Redesigning an antibody against bacterial glutathione peroxidase

The target was a bacterial glutathione peroxidase: MTDVLPDRLCVDPDSPFHDADVLAKGIGVRFKGEEKTNVEEYCVSEGWVRLAVGNRVDRRGKALTVKLQGPVEPYVKGE

The starting antibody Fv, numbered sequentially along each chain, was: VH: EVQLVESGGGLVQPDGSLRLSCAVSGYSIFDFYAMNWIRQTPGKGLEWVASVYYDGSTDYNPSVKGRITISRDGSKNTFYLQMNSLRAEDTAVYYCAKLVRGMGYEYFDVWGQGTLVTVSS VL: DIQLTQSPSSLSASVGDRVTITCRASKSIRSDLLNKLNWYQQKPGRAPKLLIYAASILQSGVPSRFSGSGSGTHFTLTISSLQPEDFATYYCQQAYSDPWTFGQGTKVEIK

In silico complex, binder last:
């Protein structure tokens, strides 16, 4: 049975798109058909991901990210 | 299939230097989130030593800062650990390991077989 | 630094036994509902192998007799029916803050 995943999901607890219950399932993301291992946020309908830049953080201690456009497919790892 | 093979270990005198290599096959080192060195001693167990991230940034355990440098060479699909001013406490098996960062989690999914560094007195 | 203390340091058990290993963190390693704790198995002469990440998520290819649980500062690894190939040392590792740290290990010996 395939889980229905949100259109947009973010690891930052302060984001309105944060969903701790979904994140706790172990979420992977394919971007342009390839698995990405540094995704901090995705949006399927708008077609983008935010990727962590190394271990760098901003002044609030949040991960620095870059936004890339393209097809996004989230999935539950192990399915 | 991703494989990591460490080399360059051996016997070295105190205050000496040594360069370890981690050769990667089956995958480009630039497609990993981060490459890492982790060392293991019978008395202290496992200790993270250093990371190099896909963007070239590096991070070090404070216990080794100033003496150790992690680097990479894309043309050889290999990353390195340069160790200077070696001490007896640096005696360990050194593993290279691939760090995975997912949405809210991190772990070391692929490890090499290790290379032994012995610092004699 | 976050210290991880495993209990027991070693144990002996028979094939078929249920084995439970604990890991205590010196402070909480939970971020929201995600517990940043991993479990590794290491056989003699071999590198560690990932079993479980985020406290309870089983790595692909790991037998279902392994399970993880716990939250905050107290975590357990359970082997529901010990097999001869499970003779190894088990390590917990926190991925909550730098530097990443490991527990001291629990050696499982089969009687």
């Amino acid at each position: 049975m395939t889980d229905v995943l949100p259109d947009r999901l973010c690891v930052d607890p302060d984001s309105p798109f944060h969903d701790a219950d979904v994140l706790a399932k172990g979420i992977g993301v394919r971007f342009k058909g390839e698995e990405k291992t540094n995704v901090e946020e995705y949006c399927v309908s708008e077609g983008w991901v935010r990727l962590a830049v190394g271990n760098r953080v901003d002044r609030r201690g949040k991960a620095l990210t870059v936004k890339l456009q393209g097809p996004v497919e989230p999935y539950v790892k192990g399915e | 299939e991703v494989q990591l093979v460490e080399s360059g270990g051996g016997l070295v005198q105190p205050d000496g230097s040594l360069r370890l290599s981690c050769a990667v096959s089956g995958y480009s080192i630039f497609d990993f989130y981060a490459m890492n060195w982790i060392r293991q001693t019978p008395g202290k167990g496992l200790e993270w030593v250093a990371s190099v991230y896909y963007d070239g940034s590096t991070d070090y355990n404070p216990s080794v800062k100033g003496r150790i440098t992690i680097s990479r060479d894309g043309s050889k699909n290999t990353f390195y650990l340069q160790m200077n001013s070696l001490r007896a406490e640096d005696t360990a098996v050194y593993y290279c390991a691939k760090l995975v960062r997912g949405m809210g989690y991190e772990y070391f999914d692929v490890w090499g077989q290790g290379t032994l560094v012995t610092v004699s007195s | 630094d976050i210290q991880l203390t495993q209990s027991p340091s070693s144990l002996s058990a028979s094939v078929g036994d249920r084995v439970t290993i604990t890991c205590r963190a010196s402070k909480s390693i939970r971020s929201d509902l995600l517990n940043k704790l991993n479990w590794y198995q290491q056989k003699p002469g071999r590198a560690p192998k990932l079993l479980i990440y985020a406290a309870s998520i089983l790595q692909s290819g790991v037998p279902s007799r392994f399970s993880g649980s716990g939250s905050g500062t107290h975590f357990t690894l359970t082997i529901s029916s010990l097999q001869p190939e499970d003779f190894a040392t088990y390590y917990c590792q926190q991925a909550y803050s730098d530097p990443w740290t490991f527990g001291q290990g629990t050696k499982v010996e089969i009687k």

All structures and binding effects described here were computed, and none was measured in a laboratory.

Round 1 changed light-chain Ala95 to Ser, which was predicted to boost binding. Neither side chain made steady contact with the target from this CDR-L3 position, so the contacts did not explain the gain. This design became the parent.

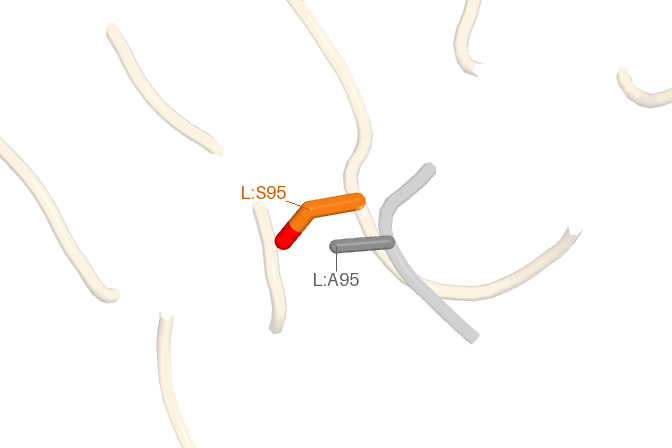
Light-chain Ala95 to Ser, with the old side chain gray and the new one orange; target residues, blue in these close-ups, are too distant to appear. The close-ups each come from a single predicted structure, whose polar contacts are dashed; the text goes by what most predictions agree on, which may be fewer bonds.

Round 2 changed heavy-chain Asp55 to Thr, Asp59 to Gln and Arg101 to Thr. The result was predicted to bind far more weakly and was discarded. In the parent, CDR-H2's Asp55 formed a salt bridge with target Arg56, Asp59 hydrogen-bonded to target Asn55, and CDR-H3's Arg101 paired with target Glu40. Removing these charges may have cost electrostatic complementarity, but the variant could not be placed reliably on the target.

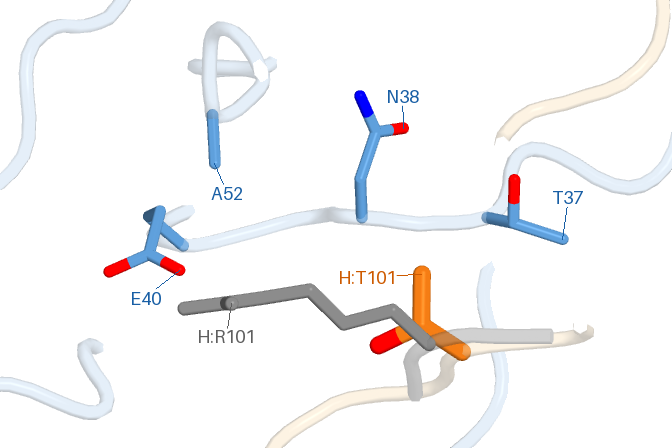
Heavy-chain Arg101 to Thr, near target Thr37, Asn38, Glu40 and Ala52.

Round 3 combined heavy-chain Asp55 to Thr and Asp59 to Gln with light-chain Leu33 to Ile, and was predicted to be severely damaging. Leu33, in CDR-L1, had rested against target Ala20 and Asp21. Again no dependable binding arrangement emerged, even with heavy-chain Arg101 intact, which cast suspicion on the shared aspartate replacements. The parent stayed.

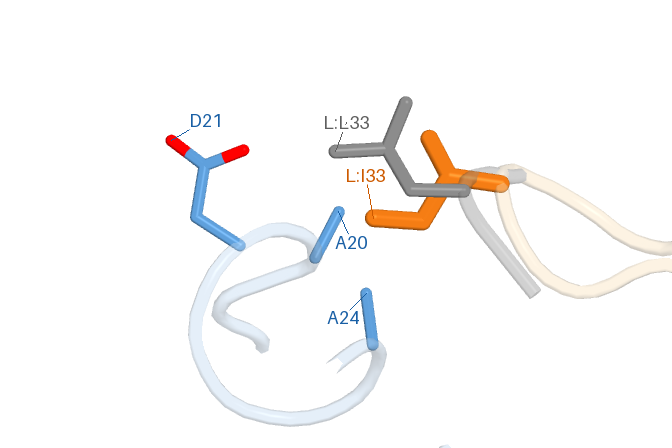
Light-chain Leu33 to Ile, near target Ala20, Asp21 and Ala24.

Changing heavy-chain Tyr107 to Ala in round 4 was predicted to diminish binding sharply, and was dropped. This CDR-H3 ring had only grazed target Lys77. Without it, however, heavy-chain Tyr105 lost its hold on target Gly26 and Ile27, and light-chain Tyr53 left target Lys77. Tyr107 probably braced the residues that did the touching.

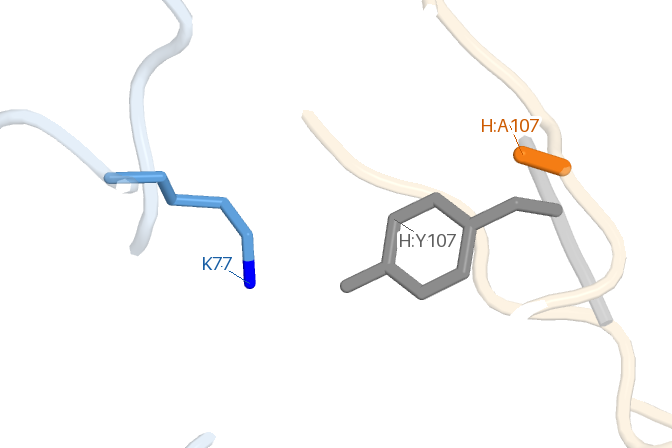
Heavy-chain Tyr107 to Ala, near target Lys77.

Round 5 changed heavy-chain Tyr54 to Leu, heavy-chain Tyr105 to Leu and light-chain Leu34 to Ile. Together these were predicted to be advantageous, and all were carried forward. Position 54 traded a hydrogen bond to target Ala52's backbone for packing and backbone pairing with target Val53. Leu105 still lay against target Gly26 and Lys77, without the old hydrogen bond to Ile27, while Ile34 kept target Leu23 but released Ala24. Heavy-chain Arg101 and Met103 gained backbone hydrogen bonds to target Thr37 and Val39. Smaller side chains may have let the backbones settle together, though no single change could be credited.

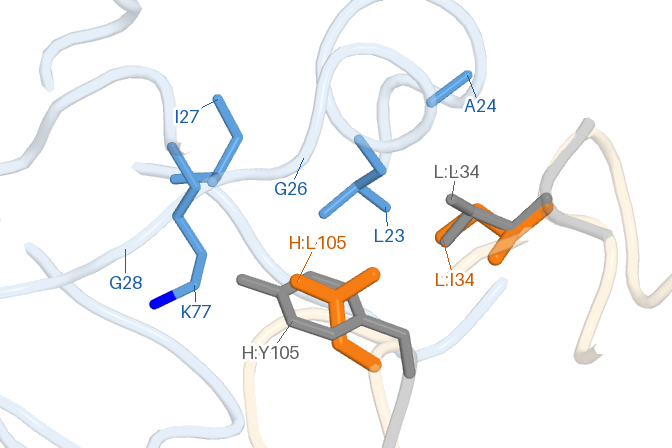
Heavy-chain Tyr105 to Leu and light-chain Leu34 to Ile, near target Leu23, Ala24, Gly26, Ile27 and Lys77.

In round 6, heavy-chain Tyr33 to Met and light-chain Ile57 to Leu were predicted to be tolerated, without displacing the parent. In CDR-H1, methionine covered the same target surface, Asn38 and Ala52 through Gly54, but lacked tyrosine's hydrogen bond to the Gly54 backbone, suggesting that coverage mattered more. Position 57 remained peripheral, near target Lys25 and Gly26. Heavy-chain Arg101's salt bridge also disappeared, with little apparent cost.

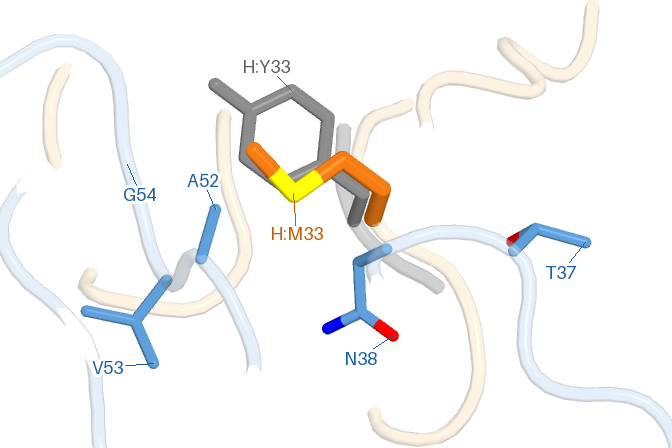
Heavy-chain Tyr33 to Met, near target Thr37, Asn38, Ala52, Val53 and Gly54.

Round 7 changed heavy-chain Leu54 back to Tyr and Met103 to Ala, was predicted to bind far worse, and was set aside. Met103 had reached from CDR-H3 into a largely hydrophobic pocket lined by target Leu9, Val11, Leu23, Ile27, Val29, Val39 and Tyr42. The variant had no trustworthy placement. Since earlier parents had accommodated Tyr54, the likelier cause was alanine leaving that pocket empty.

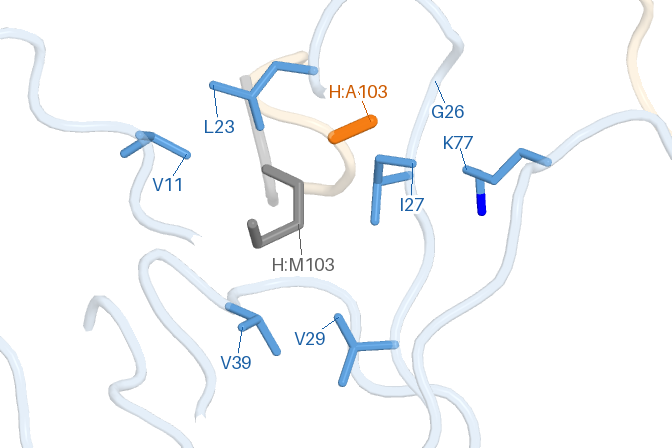
Heavy-chain Met103 to Ala, laid onto the parent's pose, near target Val11, Leu23, Ile27, Val29 and Val39.

With light-chain Asp98 changed to Leu, the round 8 design was predicted to bind more tightly and became the parent. The CDR-L3 aspartate had no steady target contact, and leucine merely brushed target Asn55. Nearby, heavy-chain Ser57 and Thr58 gave up hydrogen bonds to that asparagine, while Thr58 and Asp59 engaged target Arg56 through a backbone hydrogen bond and a salt bridge. The benefit may have come from this rearrangement.

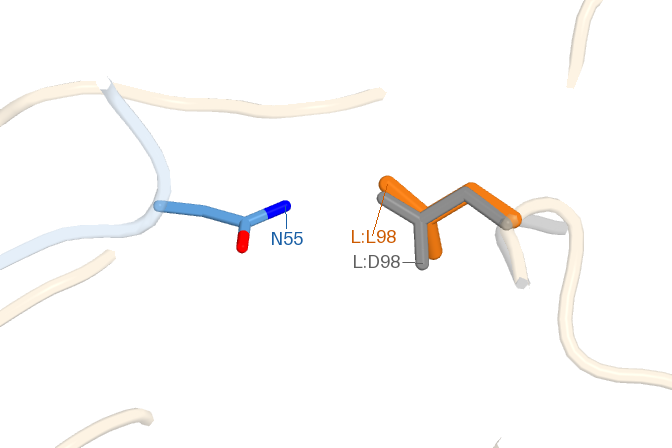
Light-chain Asp98 to Leu, near target Asn55.

Round 9 paired heavy-chain Phe32 to Tyr with light-chain Leu33 to Lys, leaving predicted binding essentially unchanged. Neither ring at position 32 steadily touched the target. Lysine preserved the packing on target Ala20 and Asp21 and added a salt bridge to the latter, while heavy-chain Arg101 lost a hydrogen bond to target Gly54. The parent was retained.

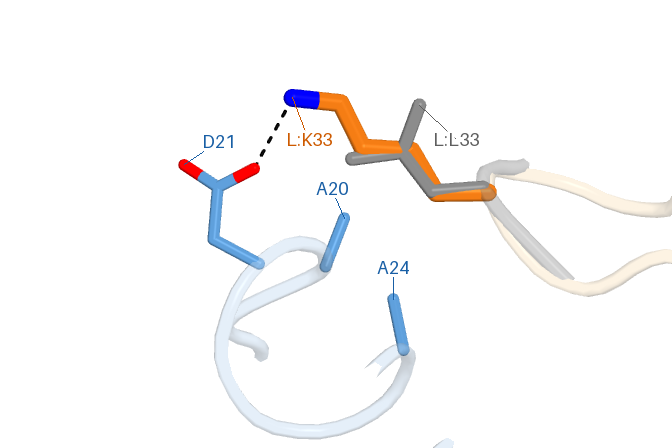
Light-chain Leu33 to Lys, near target Ala20, Asp21 and Ala24.

Round 10 changed light-chain Leu33 to Lys and Trp100 to Tyr, a pair predicted to bind better and adopted as the parent. Lys33 again bridged to target Asp21, whereas CDR-L3 position 100 had no lasting target contact either way. Heavy-chain Tyr53 gained a hydrogen bond to target Asn55, and heavy-chain Arg101 lost those to Asn38 and Gly54. Comparison with round 9 hinted at an indirect contribution from Tyr100, but neither change was tested alone.

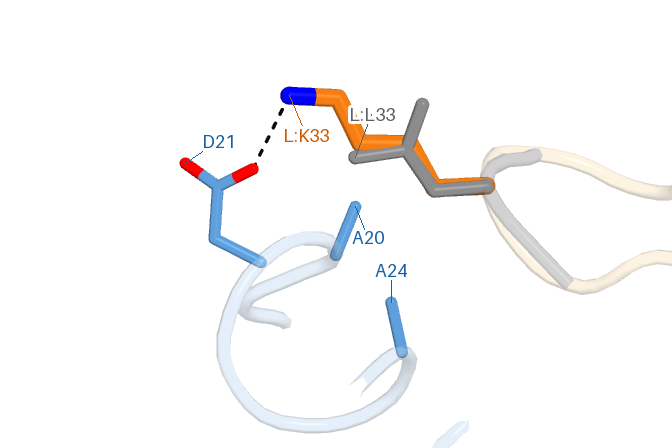
Light-chain Leu33 to Lys, beside target Ala20, Asp21 and Ala24.

In round 11, heavy-chain Tyr53 to Val and Leu105 to Arg were predicted to diminish binding greatly, so neither was kept. Valine still touched target Gly54 and Asn55 but could not hydrogen-bond like tyrosine, and neighboring Leu54 lost its backbone pairing with target Val53. Arginine abandoned target Gly26 and Lys77 for the backbone of Leu23 and Ala24, perhaps repelled by the lysine's like charge.

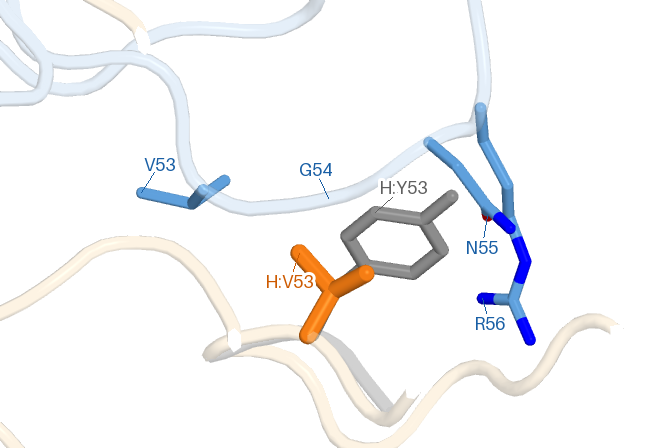
Heavy-chain Tyr53 to Val, near target Val53, Gly54, Asn55 and Arg56.

Heavy-chain Thr58 to Tyr, in round 12, was predicted to be tolerated but was not adopted. The backbone hydrogen bond from this position to target Arg56 vanished, as did heavy-chain Tyr53's bond to target Asn55. Both therefore seemed dispensable.

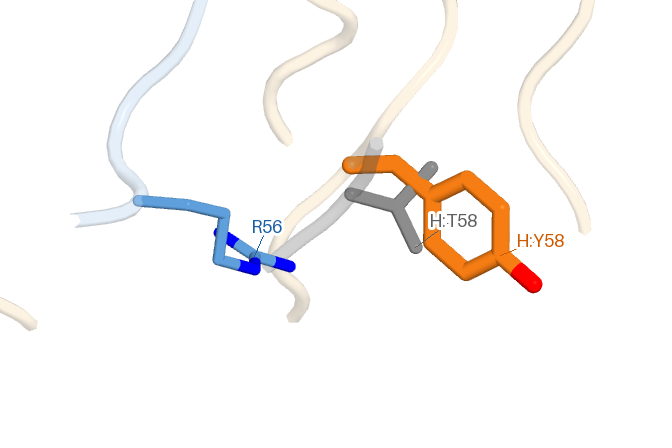
Heavy-chain Thr58 to Tyr, near target Arg56.

Round 13 changed heavy-chain Asp59 to Pro, light-chain Ile34 to Lys and light-chain Tyr53 to His. Predicted binding was far weaker, and the parent stood. Proline could not reproduce aspartate's bonds to target Asn55 and Arg56. Lysine left the hydrophobic target Leu23, and histidine only skimmed target Lys77, where the larger framework tyrosine had packed. Any of these losses could have contributed.

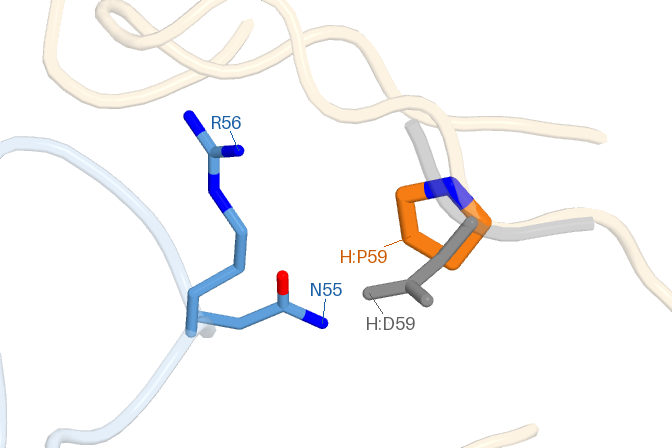
Heavy-chain Asp59 to Pro, near target Asn55 and Arg56.

Round 14 changed light-chain Lys33 to Leu, Ile34 to Lys and Lys36 to Leu, which was predicted to be damaging and was not pursued. Position 33 lost target Ala20 and Asp21, although leucine had reached both in earlier parents. Lys34 exchanged packing on target Leu23 for backbone hydrogen bonds to Leu23 and Ala24, plus packing on the latter, possibly a poor trade. Position 36 made no steady contact before or after.

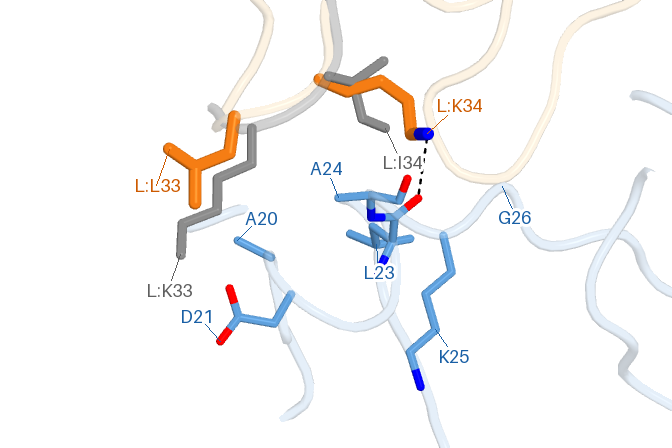
Light-chain Lys33 to Leu and Ile34 to Lys, near target Ala20, Asp21, Leu23 and Ala24.

In round 15, heavy-chain Tyr33 to Val, heavy-chain Asp59 to Pro and light-chain Lys33 to Tyr gave a design predicted to bind much worse, leaving the parent in place. Valine kept target Asn38 and Ala52 but, unlike tyrosine or methionine, fell short of Gly54. Proline again forfeited the salt bridge to target Arg56, and the new light-chain tyrosine touched target Ala20 and Ala24 without pairing with Asp21. The individual costs could not be separated.

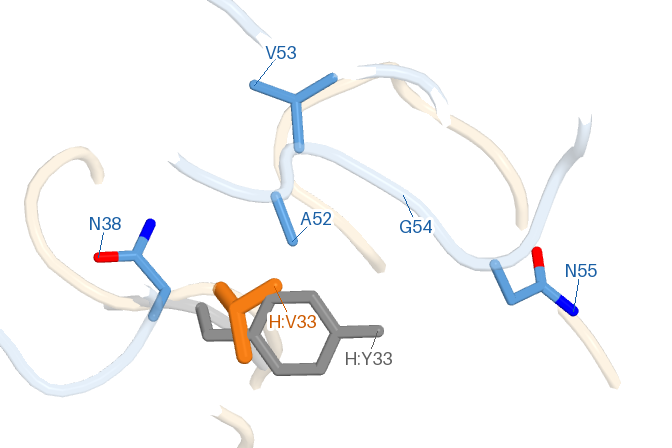
Heavy-chain Tyr33 to Val, near target Asn38, Ala52, Val53, Gly54 and Asn55.

Round 16 changed light-chain Leu58 to Phe, was predicted to be neutral, and was not retained. Both side chains made only glancing contact with target Gly78 from CDR-L2, so extra bulk apparently offered nothing.

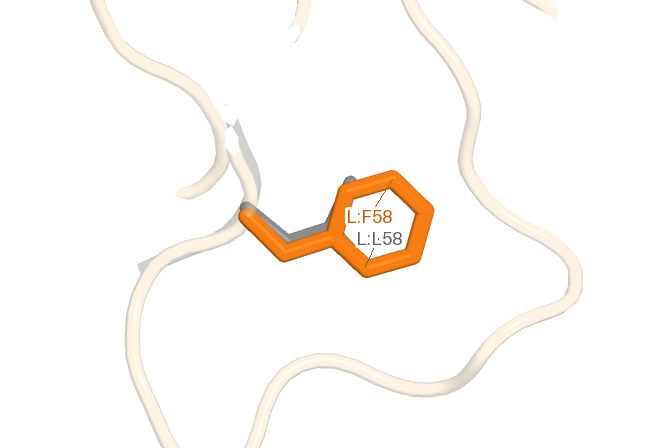
Light-chain Leu58 to Phe, with no target residue close enough to draw.

The best design came from round 10 and was predicted to bind far more tightly than the start, with a confidently modelled interface. It carried heavy-chain Leu54 and Leu105 and light-chain Lys33, Ile34, Ser95, Leu98 and Tyr100: VH: EVQLVESGGGLVQPDGSLRLSCAVSGYSIFDFYAMNWIRQTPGKGLEWVASVYLDGSTDYNPSVKGRITISRDGSKNTFYLQMNSLRAEDTAVYYCAKLVRGMGLEYFDVWGQGTLVTVSS VL: DIQLTQSPSSLSASVGDRVTITCRASKSIRSDKINKLNWYQQKPGRAPKLLIYAASILQSGVPSRFSGSGSGTHFTLTISSLQPEDFATYYCQQSYSLPYTFGQGTKVEIK

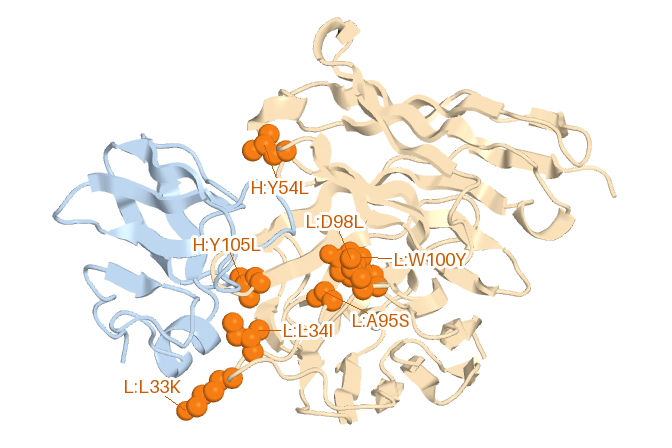
The final complex, with the target pale blue, the antibody pale orange and changed side chains as orange spheres.

Overall, the predictions favored a long hydrophobic side chain at heavy-chain 103 to fill the pocket around target Leu23, Ile27 and Val39, with Tyr107 as a likely brace. Nonpolar packing suited the rim: heavy-chain Leu105 on target Gly26 and Lys77, light-chain Ile34 on target Leu23, and light-chain Tyr53 on target Lys77. Along target Ala52 to Asn55, they favored a long side chain at heavy-chain 33, with heavy-chain Tyr53, Leu54 and Asp55 alongside. Complementary charges completed the interface: heavy-chain Asp59 with target Arg56, heavy-chain Arg101 with target Glu40, and light-chain Lys33 with target Asp21.

The predictions disfavored shrinking heavy-chain 107 and, on evidence from combined changes only, truncating heavy-chain 33, 53 or 103, replacing the CDR-H2 aspartates, or putting positive charge at heavy-chain 105 or light-chain 34. They also favored light-chain Ser95 and Leu98 despite little or no direct contact, so positions behind the interface deserved attention too.